Mutating a minibinder against a 4Fe-4S ferredoxin-type domain-containing protein

The target was a 4Fe-4S ferredoxin-type domain-containing protein with this sequence: MSDNDYQVLRDFLHQFPRGFLKTESGVEIKILKKLFTEEEARLTARLSPLPEELEKIADRLDRKADDLGKQLDAMAEKGLVFRFRRQGTPFYRAAPFMIGLYEYSVKKIDKELAALFKEYYEAAYIKELGNHNIPGFKVIPIEKNIDIQKVLLPYQRLEESVRAARKIAVADCVCRKESTLLGEGCDHPLETCLSFGVAAEYYIDSGLGREITADEAIKILEEADKSGLIHAGANSVHLSNICNCCPCCCAALKAITKWGSYRQRHFNAVFEAVVDEEECTSCEICLDRCPVGAIEVGEKARVDRDKCLGCGLCATTCPTEAIHLILREDRQEPFNNVGELGGRVLEVKGKAPLMVKQKN

The starting minibinder was: RRSFIELLYRFNRLFFGFVYYYFDEDDDDDDGLDEFLDEYDVLDDNPDRFRTDPDYLEEYIEKLEEFYDRYIDR

Modelled complex:
Amino acid sequence: MSDNDYQVLRDFLHQFPRGFLKTESGVEIKILKKLFTEEEARLTARLSPLPEELEKIADRLDRKADDLGKQLDAMAEKGLVFRFRRQGTPFYRAAPFMIGLYEYSVKKIDKELAALFKEYYEAAYIKELGNHNIPGFKVIPIEKNIDIQKVLLPYQRLEESVRAARKIAVADCVCRKESTLLGEGCDHPLETCLSFGVAAEYYIDSGLGREITADEAIKILEEADKSGLIHAGANSVHLSNICNCCPCCCAALKAITKWGSYRQRHFNAVFEAVVDEEECTSCEICLDRCPVGAIEVGEKARVDRDKCLGCGLCATTCPTEAIHLILREDRQEPFNNVGELGGRVLEVKGKAPLMVKQKN
Amino acid sequence: RRSFIELLYRFNRLFFGFVYYYFDEDDDDDDGLDEFLDEYDVLDDNPDRFRTDPDYLEEYIEKLEEFYDRYIDR
Repeated sequence: MSDNDYQVLRDFLHQFPRGFLKTESGVEIKILKKLFTEEEARLTARLSPLPEELEKIADRLDRKADDLGKQLDAMAEKGLVFRFRRQGTPFYRAAPFMIGLYEYSVKKIDKELAALFKEYYEAAYIKELGNHNIPGFKVIPIEKNIDIQKVLLPYQRLEESVRAARKIAVADCVCRKESTLLGEGCDHPLETCLSFGVAAEYYIDSGLGREITADEAIKILEEADKSGLIHAGANSVHLSNICNCCPCCCAALKAITKWGSYRQRHFNAVFEAVVDEEECTSCEICLDRCPVGAIEVGEKARVDRDKCLGCGLCATTCPTEAIHLILREDRQEPFNNVGELGGRVLEVKGKAPLMVKQKN
Repeated sequence: RRSFIELLYRFNRLFFGFVYYYFDEDDDDDDGLDEFLDEYDVLDDNPDRFRTDPDYLEEYIEKLEEFYDRYIDR
């Protein structure tokens, strides 16, 4: 019946490292029906999770490349398939739910879709985020808060990472937009979702975001820090996105702050905050800045290293500059890119290795 | 059995990393990548060998590891 195409798509999306769990209520099917036509769902389920050039997809599906390309381009502009170009040749891949279909819904999300996303998160997706110990994200603080006693690698320096990008885009934060539509929003800035390289190309070409300069991106990151947002990218050296996350709206931070998960399941904390007790005046400003409750103030501020994200928010507003970030000795070295990260997650979860699709 | 499944996951991780590196690479700087594209196309022709032939799989892992040493791991 009509639901069969959506059930096939759901099962396909669940094959990704970060999957797409079915629910007893079928809320995940309601989401897919809201996002996809039946035809679009059938096509998506036959795409690869890895990029393929248009002509290879067309040959595999026994379709004319021109017709397929028009269909895939229309779907990419709706946020349903990831698209980029290499030397003028279009490439496409299926998008996972996150980072993917969820974030790509930022322009079209309405109150009904927001309610479905919230229901799905609470019923299933929070479990998917926390069902293994490979953190999907890393935290990247602003450089001024780091006690530079060692030479830092480029991926440990936020500004250097941003300036290395060939292309940068900004879009609205879908998590914060969802919460606002549901009457649960906050006052943090909305236009704070940064993307780089081929991810930025997709956002710009599909109308999901706008192109910005590195200087504009750095200003957004500084203002996000002042507002109380942490900077999180994939747990990889290569940087495709930076989310500017708040504890009230972010799916990953809410897992810790509202649902009892641990930071180690979600965030690679490359740094940790340390307090110079001689400089601390016990003013308690850092208590309000910490998104995860890692700080207590007795005679002096103290940081719980196990809870600390290494985000630097407490350091930015410390009036005596008593708080600094240092590299954690127990830090996890990030994966080279999200492909390696995804492959490792598949292994830890015991999920089937993903293979490039073949012609039937 | 455990070693074969470990080889499949190692291949999968290396291959995904290679594919993501390739698509993030500057278009003008791709000589070694073209050689691996030929092998990528071969994978499209022989999907079942990776699942059933550990010597074949090990050969590809060694090629991917050599690529990583040269281009990805610095």

All structures and effects on binding here were computed, and none was measured in an experiment.

Round 1 put Y9K and F16W into the binder's first helix, and it ended up with far worse predicted binding than the start, which remained the incumbent (the best design so far). Y9 had rested against target L346, E347 and P353 and hydrogen bonded to the K351 backbone, while F16 had occupied a greasy patch around target L50, G339 and L354. The mutant could not be placed reliably, and the blame could not be divided.

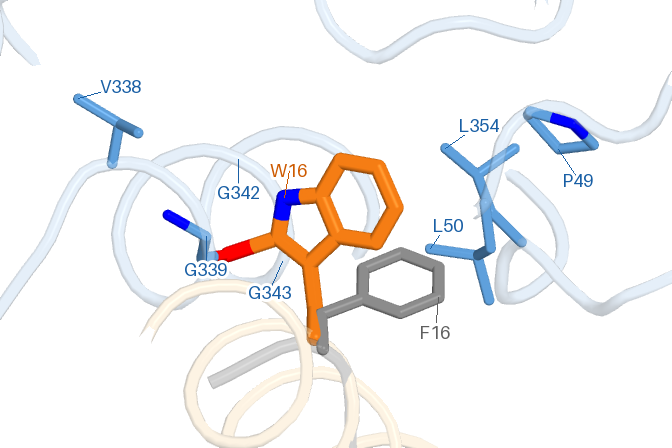
F16W among target P49, L50, G339 and L354, with the old side chain gray, the new one orange and target residues blue. Each close-up shows one of several predicted models, with close polar atoms joined by dashes; the text goes by what most predictions agree on, which may be fewer bonds.

In round 2, predicted affinity after Y9I and Y22F stood far below the incumbent's. No convincing complex emerged. Isoleucine lacked the ring and hydroxyl of Y9, which seemed a bigger loss than the hydroxyl of Y22, a residue that had held target R86 through packing and its own backbone.

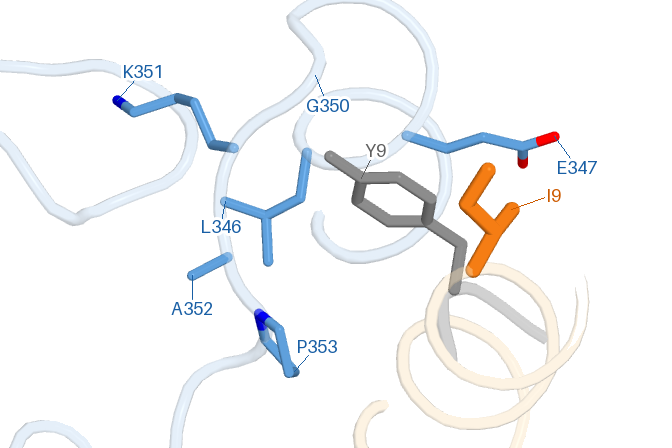
Y9I beside target L346, E347, K351 and P353.

The expected effect of Y21V and F23A in round 3 was much weaker binding. Y21 had only grazed target N337, but F23 had nestled among target P51, F84 and F91. Taking a ring out of that hydrophobic cluster was the likelier cause, though the mutant's placement was too uncertain to check.

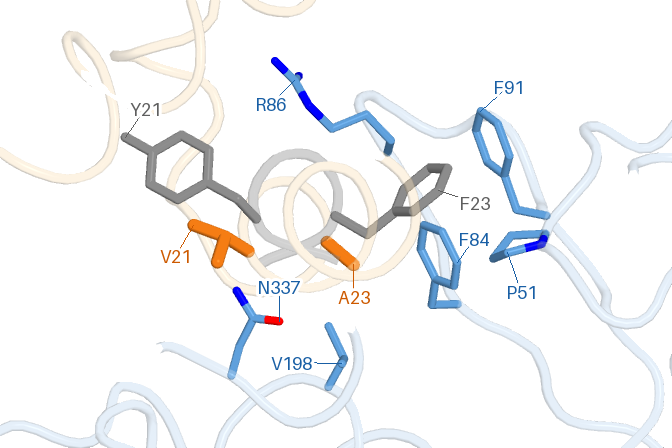
F23A and Y21V with target P51, F84, F91 and N337.

When round 4 introduced Y20L and D44E, the computed verdict for binding was impairment. L20 kept the tyrosine's contacts with target N337 and V338 but fell short of G339, and binder G17 lost its backbone hydrogen bond to N337. On helix 2, D44 had formed a salt bridge with target K56, whereas E44 lay near target E53, where the like charges probably repelled.

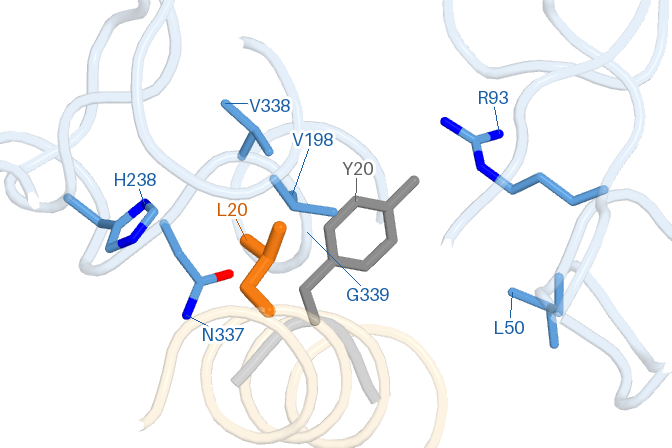
Y20L near target N337, V338 and G339.

As for Y21F and D44E in round 5, the binder ended up binding worse in the prediction. Neither new side chain held a steady contact with the target. Binder D45 took over the salt bridge to target K56, and binder R51 reached target M355, so the contacts did not readily explain the decline.

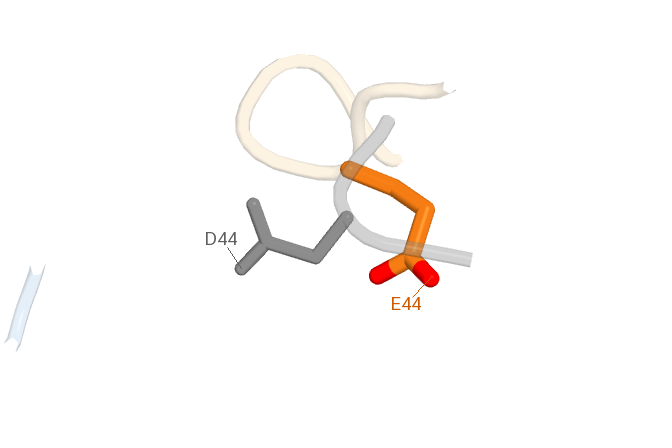
D44E, with the old binder laid onto the new pose and no target residue near enough to draw.

Modeled affinity after round 6, Y9W and Y68W, fell far below the incumbent's. There was no trustworthy binding mode to inspect. Y68, on helix 4, had hydrogen bonded to target E340, as Y9 had to the backbone of target K351. The bulkier indoles may have been unable to reproduce that geometry at one or both sites.

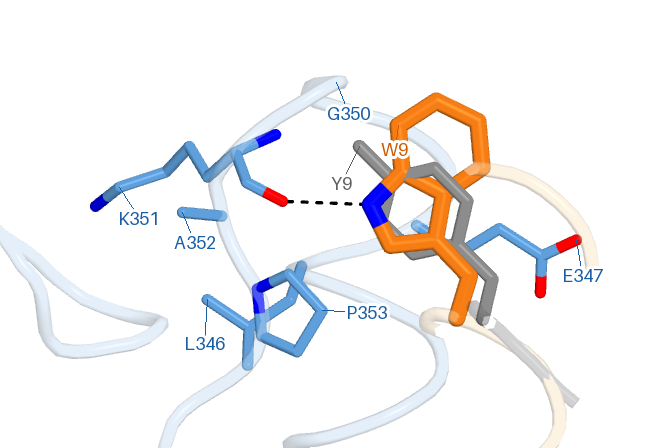
Y9W next to target L346, E347, K351 and P353.

Round 7 combined Y22F with F23G, and the predicted effect was that binding got much weaker. The binder found no dependable position. Glycine left nothing to fill the space among target P51, F84 and F91 and may also have loosened the helix, although Y22F could have contributed.

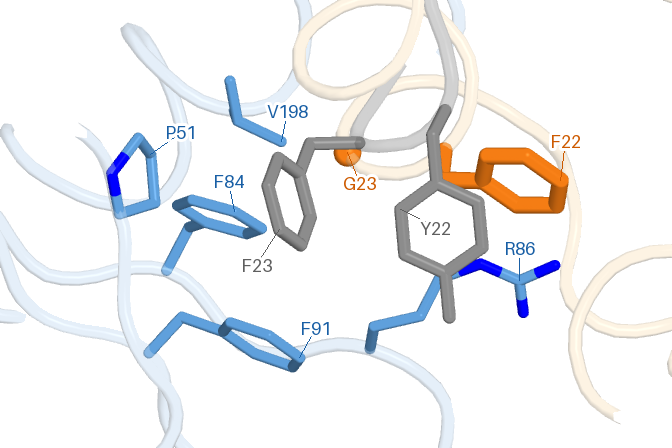
F23G and Y22F with target P51, F84, R86 and F91.

With G17N and D24T in round 8, the predicted verdict was severe impairment. The backbone of G17 had hydrogen bonded to target N337, and D24 had bonded to target R166 and H238. The mutant gave no reliable structure, but a side chain at 17 plausibly crowded a close approach, and branched threonine may have suited the helix end poorly.

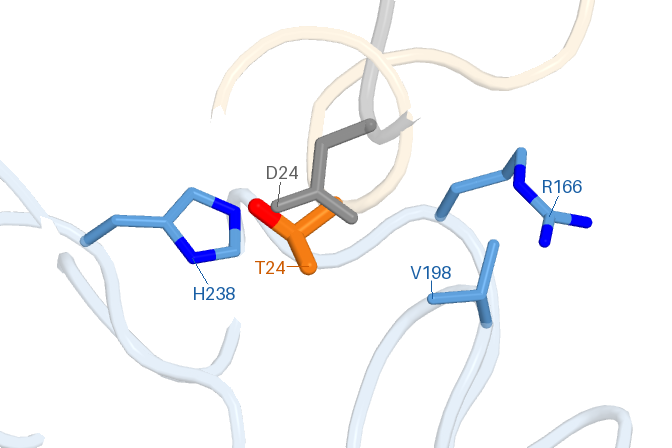
D24T near target R166, V198 and H238.

Round 9 brought Y21S and E25D, and the binder ended up far worse in computed binding. Its placement became uncertain. The old contacts offered little explanation, since Y21 had merely brushed target N337 and E25 had bonded to target R86 through its backbone. Serine and aspartate are both modest helix formers, which may have mattered.

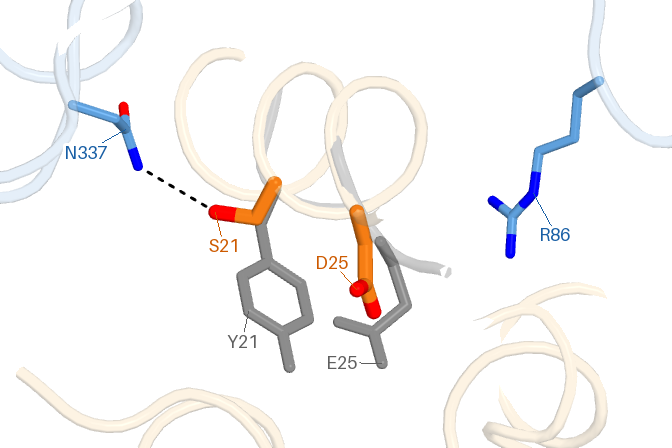
Y21S and E25D with target R86 and N337.

In round 10, expected affinity after R13S and Y22D stood below the incumbent's. R13 had stretched along target E340, G343 and R344, while the short serine reached only E340. Position 22 left target R86 for R166, and the whole binder shifted, separating its F23 from target P51 and its G17 from target N337. New contacts, such as binder V19 against target F84, apparently did not compensate.

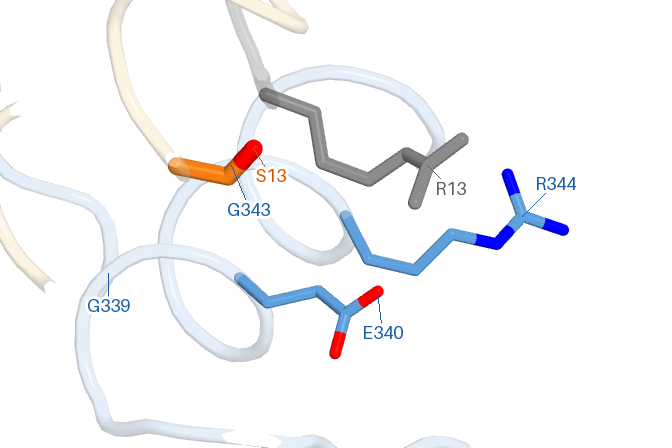
R13S beside target E340, G343 and R344.

The modeled effect of G17E and F23Y in round 11 was much weaker binding. No credible complex was obtained. Glutamate added bulk and charge where glycine had approached target N337, and tyrosine added a hydroxyl to a ring that had sat in nonpolar surroundings. Either could have been responsible.

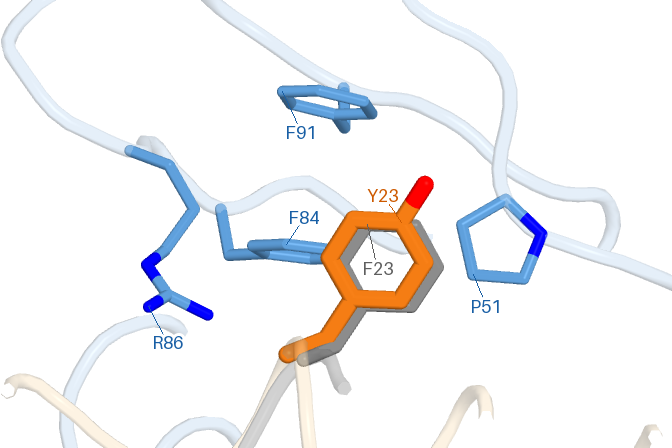
F23Y among target P51, F84, R86 and F91.

When D24E and D44M went in for round 12, the predicted verdict for binding was improvement. The longer E24 traded the aspartate's hydrogen bonds to target R166 and H238 for a salt bridge with target R93, while binder E25 picked up target H238 and N337. M44 gave up the bridge to target K56 and settled against L50, E52 and V356, suggesting that a flexible nonpolar chain suited that surface. The credit could not be split, and both mutations passed into the new incumbent.

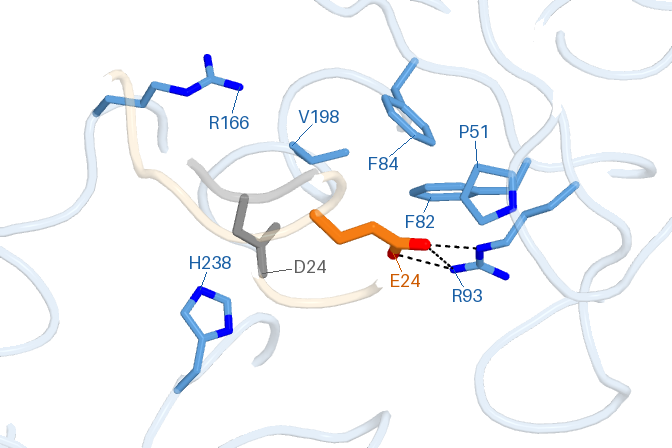
D24E with target R93, R166, V198 and H238.

As for R13F and D41Y in round 13, the binder ended up with better predicted binding. R13 had been touching target E340 and G343, whereas F13 lay against F335, E340 and R344, gaining an aromatic neighbor. On helix 2, D41 had scarcely reached target K56, but Y41 leaned on both E53 and K56. Rings can cover the aliphatic stems of charged residues, which may have helped at either site. This design became the incumbent.

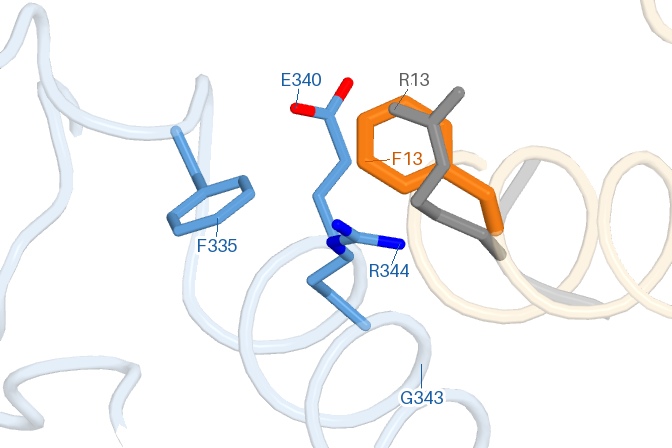
R13F beside target F335, E340, G343 and R344.

Computed affinity after F16W and V19A in round 14 stood above the incumbent's. W16 kept target L50 and G339 and exchanged L354 for P49. V19 had pressed on target P51, while A19 only skimmed L50, and binder Y40 now packed against target L50 too. The smaller alanine may have made room for the indole. Both mutations were carried forward, and the result pointed toward Y9K as the trouble in round 1, though the backgrounds differed.

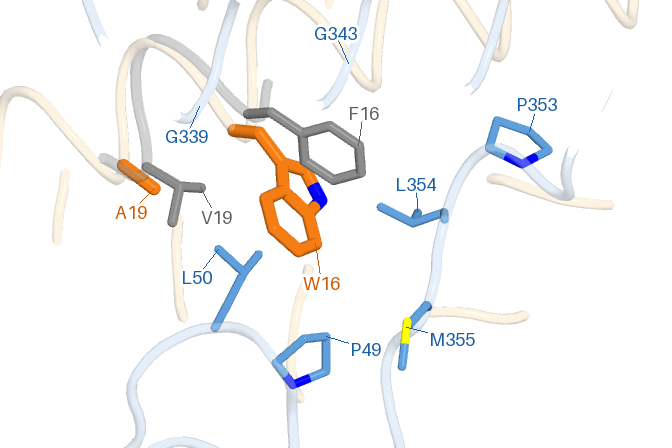
F16W and V19A near target P49, L50, G339 and L354.

Round 15 tried L33Y and P47I, whose expected effect was weaker binding. P47, on helix 3, had sat against target V356 and Q358, but isoleucine made no lasting contact. Position 33 went from no steady contact to just brushing target P51 and V356. Binder Y40 also lost its hold on target L50 and the P51 backbone, so helix 2 may have been disturbed. The incumbent stayed.

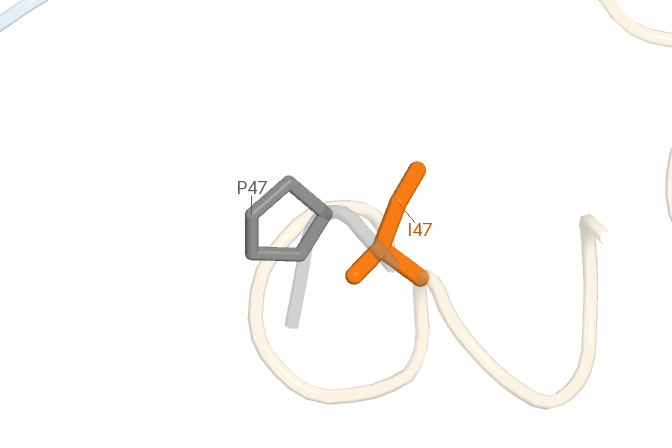
P47I, with the old binder overlaid on the new pose and no target residue within drawing distance.

With F23Y and Y68F in round 16, the modeled verdict was a large impairment. Y23 stayed among target P51, F84 and F91 but lost R86. F68 could not make the tyrosine's hydrogen bond to target E340 and hardly touched the surface, and binder Y41 came off target E53. Adding a hydroxyl in a hydrophobic site, removing one from a polar site, or both could have explained the drop.

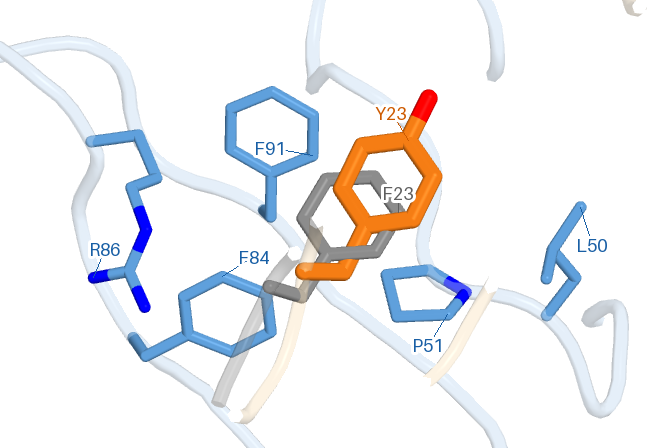
F23Y with target L50, P51, F84, R86 and F91.

As for Y20D and E25H in round 17, the binder was predicted to bind about as well as before. Y20 had covered target N337, V338 and G339, whereas D20 kept N337 and hydrogen bonded to the V338 and G339 backbone, as aspartate often does at the start of a helix. H25 swapped the glutamate's contacts with target H238 and N337 for a bond from its own backbone to target R86. Gains and losses may have balanced, and the incumbent was kept.

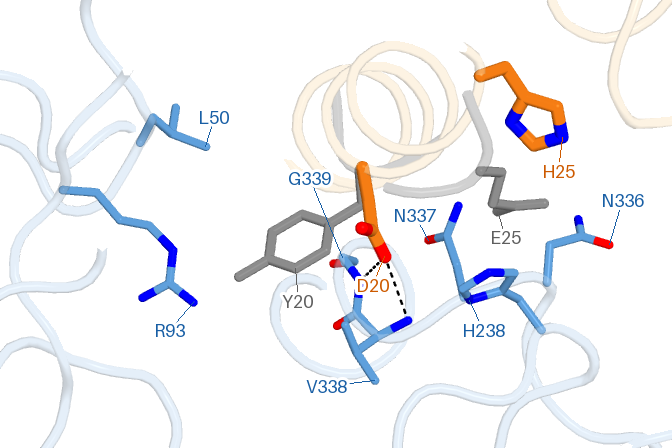
Y20D and E25H near target H238, N337, V338 and G339.

The best design overall came from round 14. It carried R13F, F16W, V19A, D24E, D41Y and D44M, had a confidently modeled interface, and was predicted to bind far better than the start.

Its sequence was: RRSFIELLYRFNFLFWGFAYYYFEEDDDDDDGLDEFLDEYYVLMDNPDRFRTDPDYLEEYIEKLEEFYDRYIDR

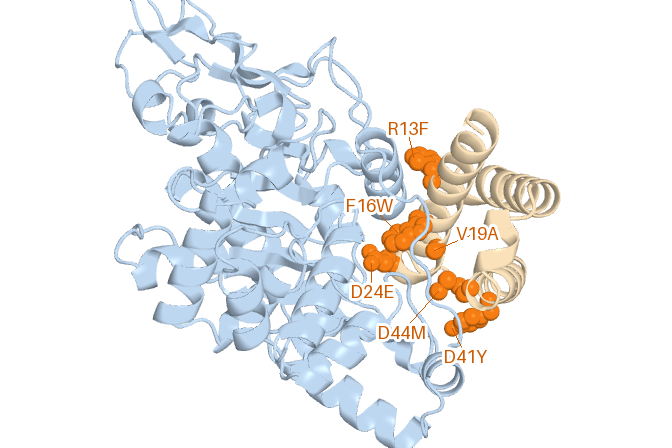
The whole final complex, with the target pale blue, the binder pale orange and side chains that differ from the start as orange spheres.

Overall, the predictions favored a row of aromatic side chains along binder helix 1: tyrosine at 9 against target E347, P353 and the K351 backbone, phenylalanine at 13 beside target F335, tryptophan at 16 on target P49 and L50 (paired with a small residue at 19), and phenylalanine at 23 among target P51, F84 and F91. They also favored glycine at 17 next to target N337 and glutamate at 24 near target R93 and V198. Position 20 accepted tyrosine or, alongside E25H, aspartate, both of which reached target G339.

Beyond that helix, the favored binder had tyrosine at 41 over target E53 and K56, methionine at 44 against target L50 and V356, proline at 47 by target Q358, and tyrosine at 68 bonded to target E340. The predictions argued against replacing binder Y9, F23 or Y68, giving position 17 a side chain, or putting glutamate at 44. Every mutation came with a partner, so these single-position preferences remained inferences, best supported at 9 and 23, where quite different substitutions all accompanied large predicted losses.